The target is an L,D-transpeptidase family protein from Pseudonocardia.

Target sequence: MVGPPRAFPLAVLAVAVLGTGNAHAQPAPPTPALIAGTPCATGYKACVSLGDQRAWLTDGAKVVSGPIDVISGGPGQETPSGNFAVEWKNKDHKSGEHKTPEGLPSPMPFAVFFAAGGIAFHEGTMDRPSAGCVRLPRAEAEKYFNILQVGDKVQVIGG

Starting minibinder sequence: LHFNLEGVTAVMINAASGEPLPVEFPVDEDASVAENERRLAELVREVLRQLGSPVYVVMQDKDGNQRRVRVDPPQ

Predicted complex (target, then binder):
């Protein structure tokens, strides 16, 4: 036995009466505005350009510090591009993934972690590519550590 | 977690809304690390009971080290 048909008249009237044409017209999503002087969108407290090897700190609307020179990951170990957030911070971090020549965990001073695989801002040498982290001069690494908070958005723009 | 819990501050964020909660954890500097951890856990349980949604607990020690922990309400 097939069941009886369902009642439909109220649903059709309610949709038409509520001006559903306007409710069905979706405005285009707003294009994100960029923070002036950076390639990053508003709302991002840290901005990295892999192509320029530069970074900025912002308040989400305006540059607060930078640009500064950075060194990011080299070929085969590229720093991931995309949208991230600060996950945790450790002032005197030692990396288990990278060892000193003596086999000890490598220092990552002023580490600010923002991406999977232990990717962080930290102080380090500026004369060769990293294994994926964004290395900063000491003064800037300390500034980033003190200013960035867990949850602050980080944008990394590819080259 | 590898924080030095002496001098730890903590803030809570509603994980569903992203909004900070008006709750502070005053560390008792005269209490042990374990006692402060127990007091924080009690506060978090109370907040979860009242709120009914997950929270992020963001902990900062005196050196500025920070970690975020997600805590879900009990089932």
């Amino acid at each position: 036995m097939v069941g009886p048909p369902r009642a439909f008249p109220l649903a059709v009237l309610a949709v038409a009466v509520l001006g559903t044409g306007n409710a069905h017209a979706q405005p285009a999503p707003p294009t994100p505005a960029l923070i002036a002087g950076t390639p990053c969108a508003t709302g991002y407290k840290a901005c990295v350009s892999l192509g320029d090897q530069r970074a900025w700190l912002t308040d989400g609307a305006k540059v607060v510090s930078g640009p500064i020179d950075v060194i990011s990951g080299g070929p085969g170990q590229e720093t991931p591009s995309g949208n991230f957030a600060v996950e945790w911070k450790n002032k005197d971090h030692k990396s288990g993934e990278h060892k000193t020549p003596e086999g000890l965990p490598s220092p990552m001073p002023f580490a600010v972690f923002f991406a999977a695989g232990g990717i962080a801002f930290h102080e380090g040498t500026m004369d060769r590519p990293s294994a994926g982290c964004v290395r900063l001069p000491r003064a800037e690494a300390e500034k980033y550590f003190n200013i960035l908070q867990v949850g602050d958005k980080v944008q990394v723009i590819g080259g | 977690l590898h924080f030095n819990l002496e001098g730890v501050t903590a803030v809570m964020i509603n994980a569903a809304s992203g909004e900070p909660l008006p709750v502070e954890f005053p560390v008792d500097e005269d209490a042990s690390v374990a006692e402060n951890e127990r007091r924080l856990a009690e506060l978090v349980r109370e907040v979860l009971r009242q709120l009914g949604s997950p929270v992020y607990v963001v902990m900062q020690d005196k050196d500025g080290n920070q970690r975020r922990v997600r805590v879900d309400p009990p089932q």

All structures and effects on binding here are computed predictions, with nothing measured at the bench.

## Mutant 1: Asn65Gln

Binder Asn65, on strand 3, rests against target Asn90 and hydrogen-bonds to the backbone of target Lys91. Placed in the starting design, the first incumbent, Asn65Gln shifts predicted binding unfavorably. The mutant has no reliable placement on the target. Glutamine keeps the amide, but its extra methylene may carry that group past its backbone partner.

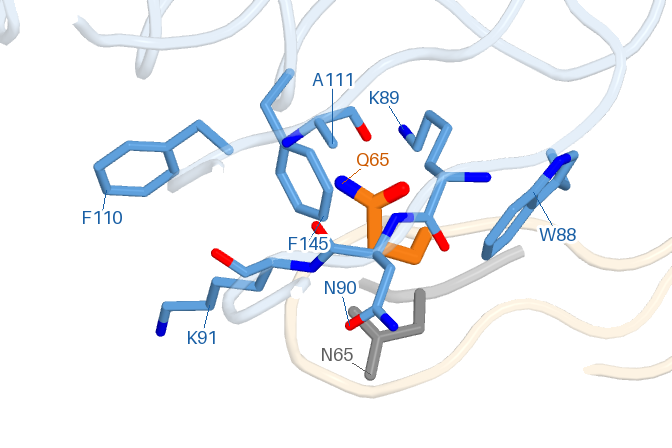
Asn65Gln overlaid on the incumbent's pose, with the old side chain gray, the new one orange and target residues, including Asn90 and Lys91, blue. Only one of the repeated predictions is pictured each time, with dashes for its possible hydrogen bonds; the text counts only contacts that most of the models share.

## Mutant 2: Asn65Trp

This edit puts an indole in place of the small amide that meets target Asn90 and Lys91. Predicted call: reduces binding. The docking is uncertain, and a bulky ring probably cannot reproduce asparagine's hydrogen-bond geometry. Asn65 stays.

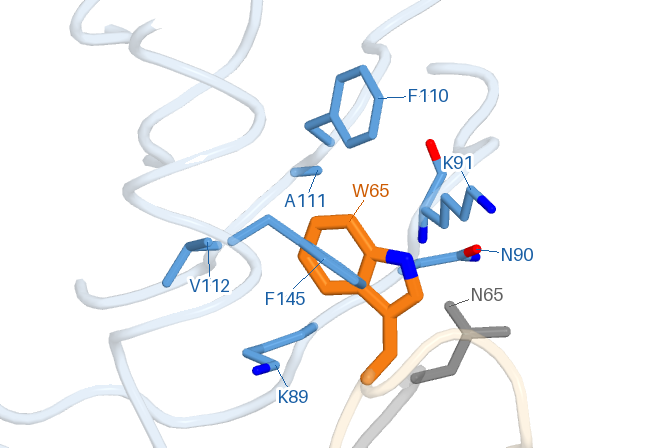
Asn65Trp overlaid on the incumbent's pose, near target Asn90, Lys91 and Phe145.

## Mutant 3: Asp72Glu

Binder Asp72 lies in a loop with no lasting target contact. It seems that Asp72Glu is inconsequential for predicted binding, so the incumbent stands. Glu72 also finds no partner, although the pose moves and binder Asn65 loses its packing against target Asn90. Keeping the same charge outside the interface plausibly costs little.

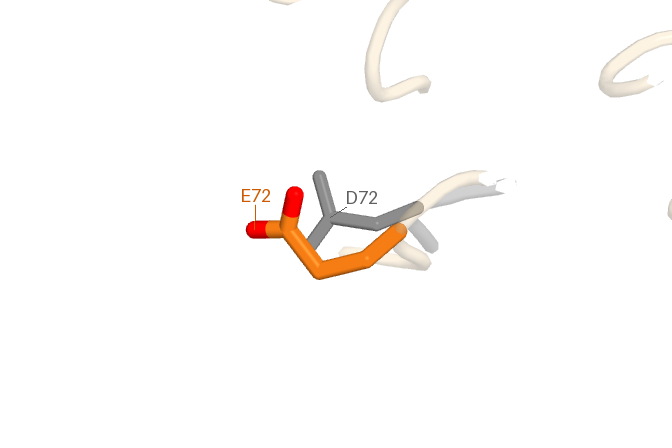
Asp72Glu, with no target residue near enough to draw.

## Mutant 4: Arg67Gln

Binder Arg67, on strand 3, leans on target Trp88. Arg67Gln leaves modelled binding where it was and is not kept. The binder takes a different pose, with Gln67 only grazing that tryptophan, which suggests that close packing here is dispensable.

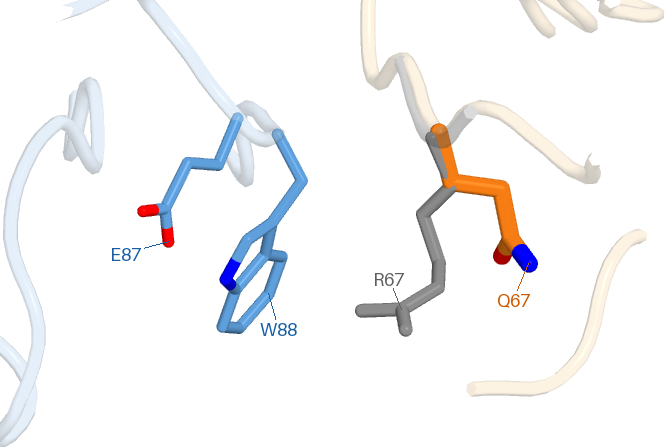
Arg67Gln beside target Glu87 and Trp88.

## Mutant 5: Asn65Ser and Gln66Lys

Two neighbors change together. Binder Asn65 meets target Asn90 and Lys91. Binder Gln66 pairs backbone to backbone with target Lys89, nestles against target Lys89, Gln149 and Val150, and hydrogen-bonds to Gln149 and the Val150 backbone. Predicted call: reduces binding, and the pair is dropped.

No dependable pose emerges. Serine may be too short, and lysine cannot both donate and accept hydrogen bonds as an amide does, but the two effects cannot be separated.

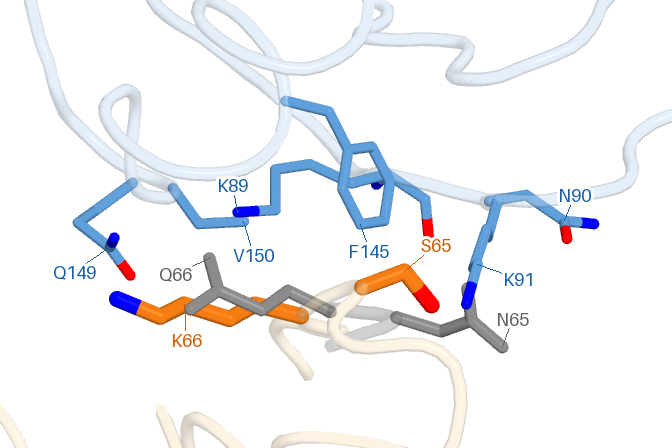
Asn65Ser and Gln66Lys overlaid on the incumbent's pose, near target Lys89, Asn90, Lys91, Gln149 and Val150.

## Mutant 6: Pro26Glu

Binder Pro26 is a loop residue without a consistent target partner. It seems that Pro26Glu is favorable to predicted binding, and this mutant becomes the incumbent. Glu26 has no partner either, but the pose adjusts and binder Arg68, already against target Val150, now also reaches target Glu87. The benefit may be indirect, and the contacts do not show how it arises.

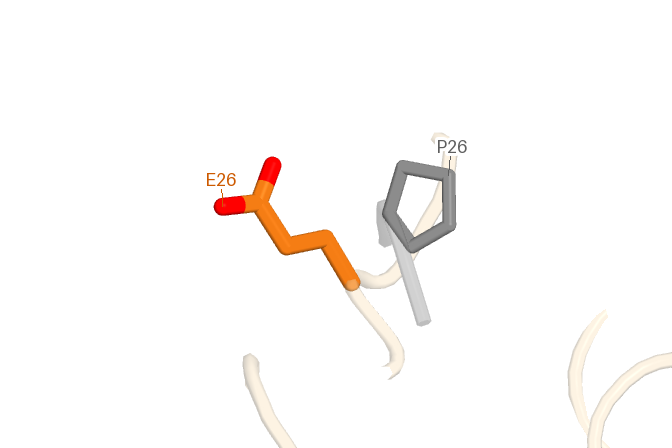
Pro26Glu, with no target residue within drawing range.

## Mutant 7: Gln66Glu

Binder Gln66 sits among target Lys89, Gln149 and Val150. Placed in the new incumbent, Gln66Glu shifts predicted binding very unfavorably and is discarded. The binder no longer docks convincingly. Glutamate has nearly the same shape but adds a charge and lacks the amide's donor, so it probably cannot bond to the backbone carbonyl of target Val150.

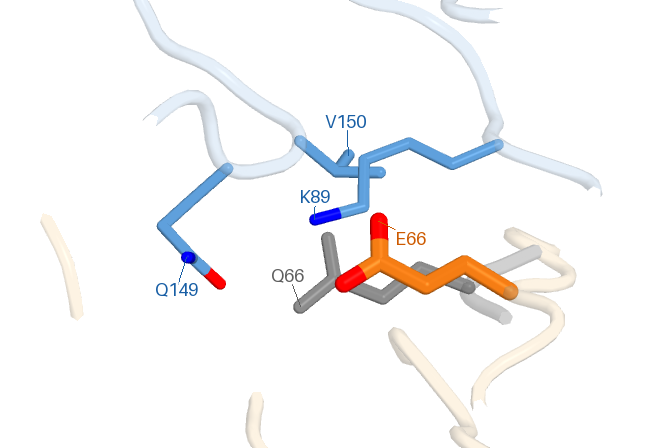
Gln66Glu overlaid on the incumbent's pose, among target Lys89, Gln149 and Val150.

## Mutant 8: Gln66Asn and Arg68His

This pair shortens the binder amide that bonds to target Gln149 and Val150, and replaces the strand 3 arginine lying against target Glu87 and Val150. Predicted call: greatly reduces binding, so neither edit stays. The pose is too uncertain to read. Both new side chains may fall short of their partners, though either could account for the loss.

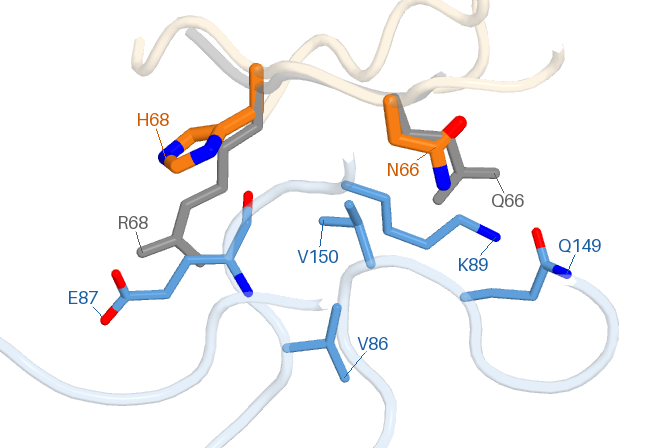
Gln66Asn and Arg68His overlaid on the incumbent's pose, near target Glu87, Gln149 and Val150.

## Mutant 9: Gln66Glu and Arg68Met

The same binder residues change, Gln66 beside target Gln149 and Val150, and Arg68 beside target Glu87 and Val150. It seems that Gln66Glu with Arg68Met is highly unfavorable to computed binding, and the incumbent holds. No clear docking appears. Gln66Glu causes a large drop alone, so this says little about methionine except that it offers no rescue.

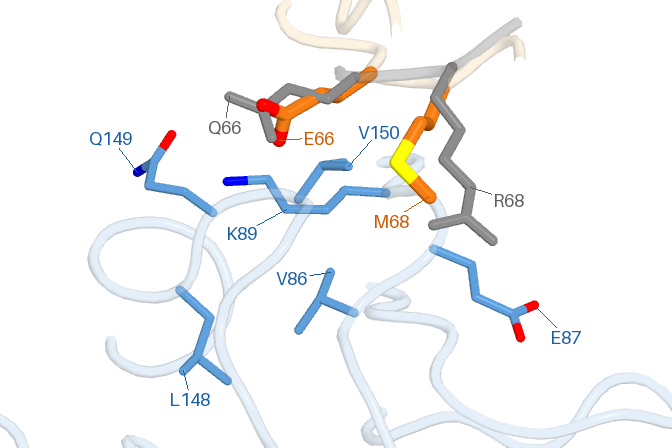
Gln66Glu and Arg68Met overlaid on the incumbent's pose, near target Glu87, Lys89 and Val150.

## Mutant 10: Arg67Met

In this incumbent, binder Arg67 only brushes target Trp88. Arg67Met shifts predicted binding unfavorably and is set aside. Met67 touches the ring just as lightly, in a different pose. Since glutamine is tolerated in the starting design, this position may prefer a polar side chain, though the contacts do not establish why.

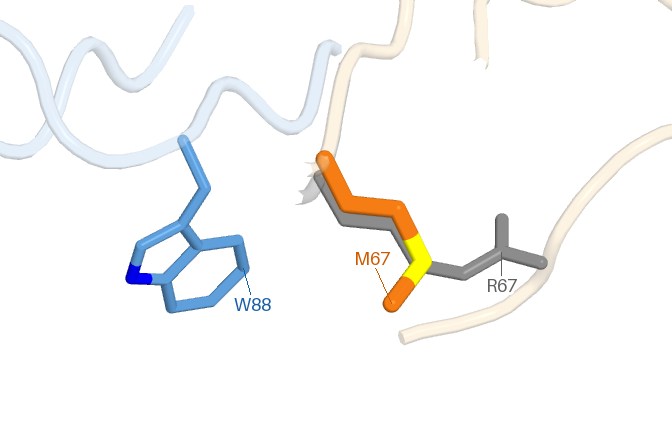
Arg67Met beside target Trp88.

## Mutant 11: Gln60Glu

This edit puts an acid on binder strand 2, where Gln60 lightly touches target Gln149. Predicted call: reduces binding, so Gln60 stays. Glu60 makes the same faint contact, leaving the loss unexplained, although a negative charge may be unwelcome at this edge.

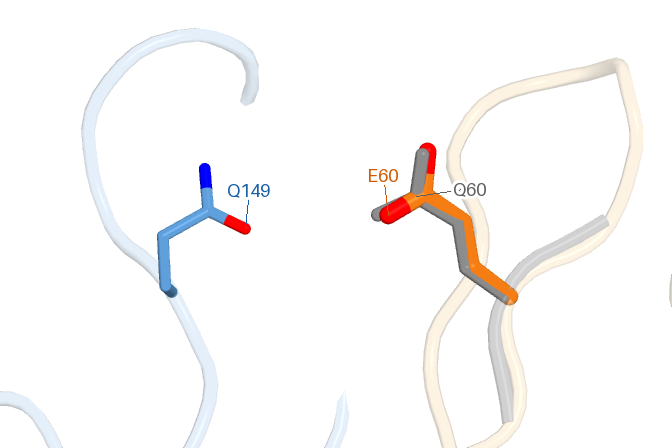
Gln60Glu beside target Gln149.

## Mutant 12: Val58Met and Gln66Phe

Binder Val58, on strand 2, presses against target Val150, whose backbone bonds to binder Gln66. It seems that Val58Met with Gln66Phe is strongly unfavorable to predicted binding, and both are dropped. The mutant cannot be placed with confidence. Phenylalanine has no side-chain group to replace the amide's hydrogen bonds, a likely cause, and methionine may add crowding.

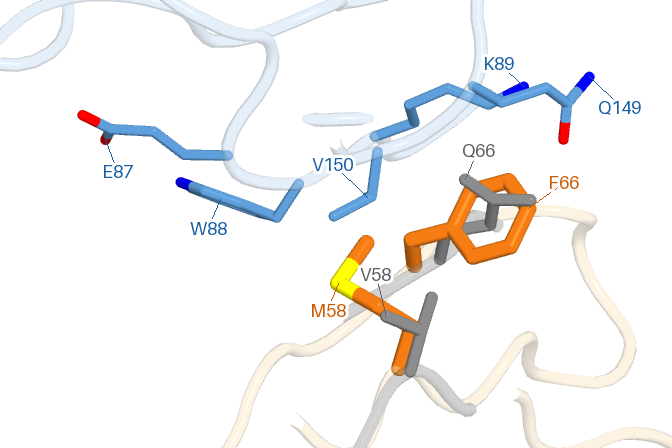
Val58Met and Gln66Phe overlaid on the incumbent's pose, near target Lys89, Gln149 and Val150.

## Mutant 13: Val58Thr and Gln66Glu

Binder Val58 and Gln66 both lie against target Val150. Placed together in the incumbent, Val58Thr and Gln66Glu shift modelled binding sharply for the worse and are not kept. There is no trustworthy pose. Threonine brings a hydroxyl to a nonpolar contact, but Gln66Glu could explain the result by itself.

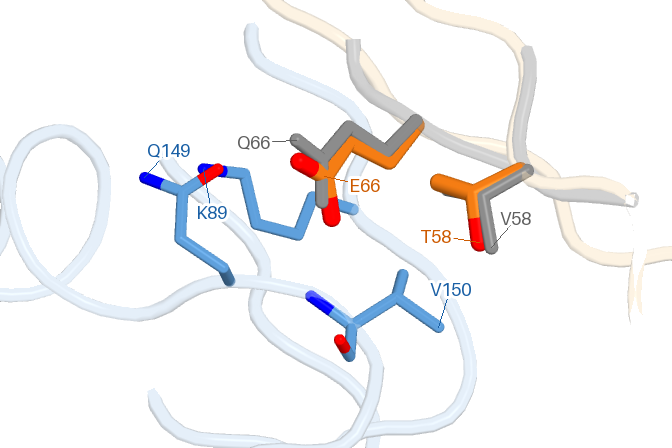
Val58Thr and Gln66Glu overlaid on the incumbent's pose, near target Lys89, Gln149 and Val150.

## Mutant 14: Met12Arg

This edit places arginine on binder strand 1, where Met12 makes no sustained target contact. Predicted call: greatly enhances binding, giving a new incumbent.

Arg12 hydrogen-bonds to the backbone of target Val150, the pose shifts, and binder Asn14 gains a bond to that backbone too. Arginine's reach and donor groups probably help draw strand 1 into the interface.

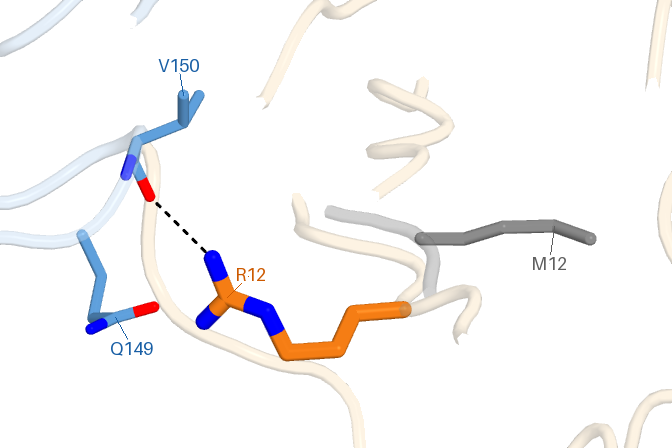
Met12Arg beside target Gln149 and Val150.

## Mutant 15: Asp28Pro and Arg68Lys

Binder Asp28 sits in a loop without a regular target contact, while binder Arg68 rests on target Glu87 and Val150. It seems that Asp28Pro with Arg68Lys is favorable to predicted binding, and both edits join the incumbent.

Lys68 keeps the packing on target Val150 and forms a salt bridge with target Glu87, while Pro28 gains no contact. The charge pair is the likelier explanation, but proline may also help by stiffening its loop.

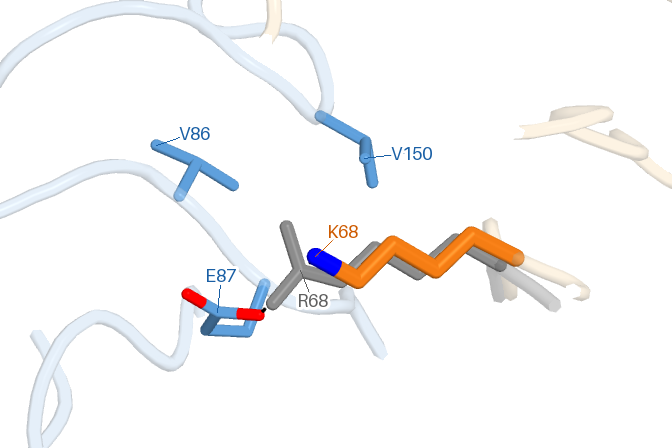
Arg68Lys beside target Val86, Glu87 and Val150.

## Mutant 16: Gln60Asn and Lys68Arg

This pair shortens binder Gln60, which grazes target Gln149, and restores arginine where binder Lys68 pairs with target Glu87. Predicted call: reduces binding, leaving the incumbent unchanged. Asn60 loses the light contact, and Arg68 lies against target Glu87 and Val150 without a salt bridge. This fits a preference for lysine, though the edit at 60 may share responsibility.

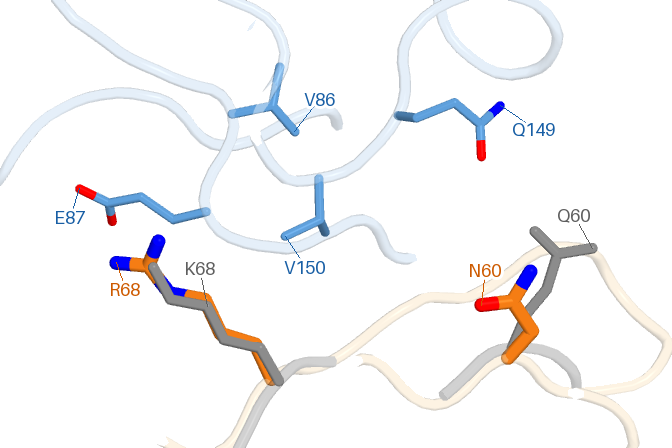
Gln60Asn and Lys68Arg near target Glu87, Gln149 and Val150.

## Mutant 17: Lys68Tyr

Binder Lys68 offers its charge to target Glu87 and packs against target Val150. Lys68Tyr shifts predicted binding unfavorably, so lysine stays. Tyr68 touches both residues but cannot form the salt bridge. As a single edit, this is cleaner evidence that the charge pair adds something beyond packing.

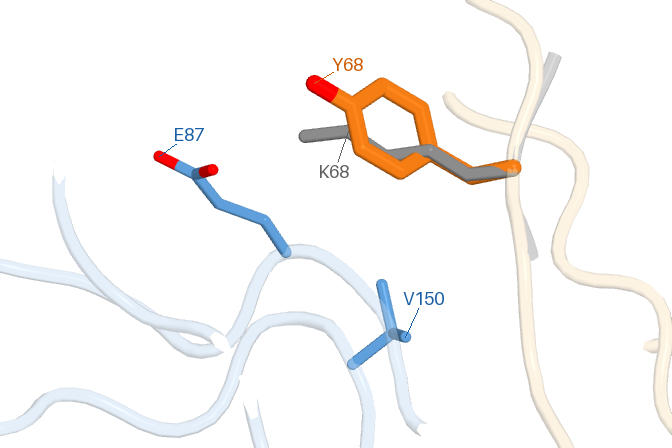
Lys68Tyr beside target Glu87 and Val150.

## Mutant 18: Gly18Ser

This edit adds a small side chain to a binder loop where Gly18 skims target Gly151. Predicted call: reduces binding, and glycine is retained. Ser18 holds no lasting target contact. Glycine may allow a backbone turn or a close approach that a side chain hinders.

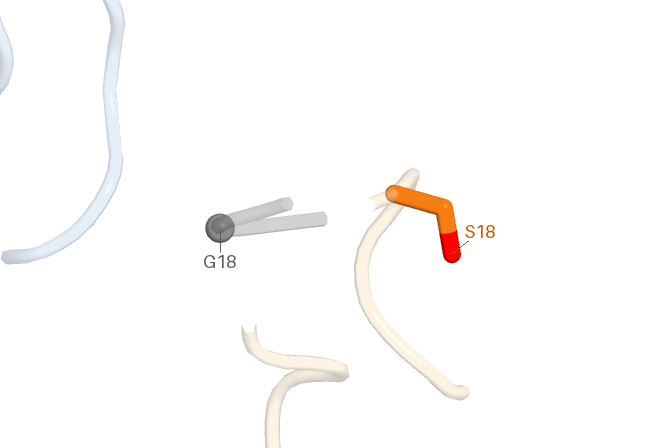
Gly18Ser with the old binder overlaid on the new pose and no target residue near enough to draw.

## Mutant 19: Gly18Lys and Glu19Asp

Binder Gly18 just reaches target Gly151, and its loop neighbor Glu19 has no stable target partner. It seems that Gly18Lys with Glu19Asp is very unfavorable to predicted binding, and the incumbent remains. Neither new residue engages the target, and binder Asn14 loses its bond to the backbone of target Val150. Losing glycine may reshape the loop and disturb strand 1, though Glu19Asp could contribute.

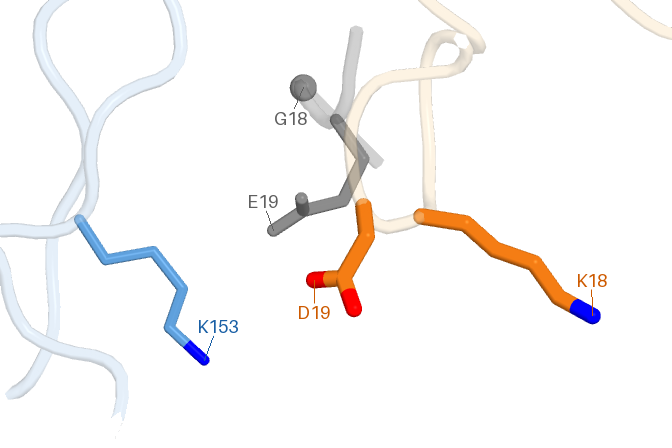
Gly18Lys and Glu19Asp near target Lys153, with the old binder overlaid on the new pose.

## The best design

The best design is mutant 15, carrying Met12Arg, Pro26Glu, Asp28Pro and Arg68Lys. Its predicted binding is far better than that of the starting design, and its interface is modelled with confidence.

Final sequence: LHFNLEGVTAVRINAASGEPLPVEFEVPEDASVAENERRLAELVREVLRQLGSPVYVVMQDKDGNQRKVRVDPPQ

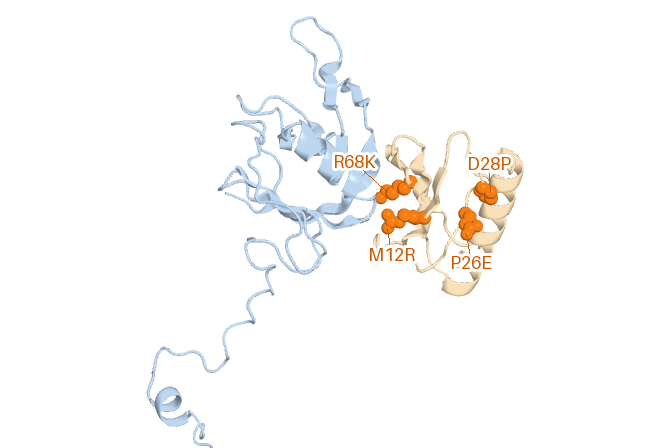
The whole final complex, with the target pale blue, the binder pale orange and side chains that differ from the start as orange spheres.

## What the target wants

The predictions favor a binder strand that pairs with the target strand at Lys89, supported by packing and hydrogen bonds around target Val150. Binder Gln66 appears central, offering a neutral amide that reaches target Gln149 and the Val150 backbone. Beside it, the shorter Asn65 suits target Asn90 and Lys91, and lysine at binder position 68 combines a salt bridge to target Glu87 with packing on Val150. Binder Val58 adds a small nonpolar contact, though it is never varied alone.

On strand 1, the predictions strongly favor arginine at 12. Its own hydrogen bond is not among the final design's main contacts, whereas the bond from binder Asn14 to target Val150 is, so part of its benefit may lie in positioning. In the binder loops, they favor glycine at 18 and glutamate at 26, with the value of proline at 28 unresolved.

They disfavor replacing binder Gln66, even with the similarly shaped glutamate, as well as larger residues at 65, an acid at 60, methionine at 67, giving up the salt bridge at 68 and adding a side chain at 18.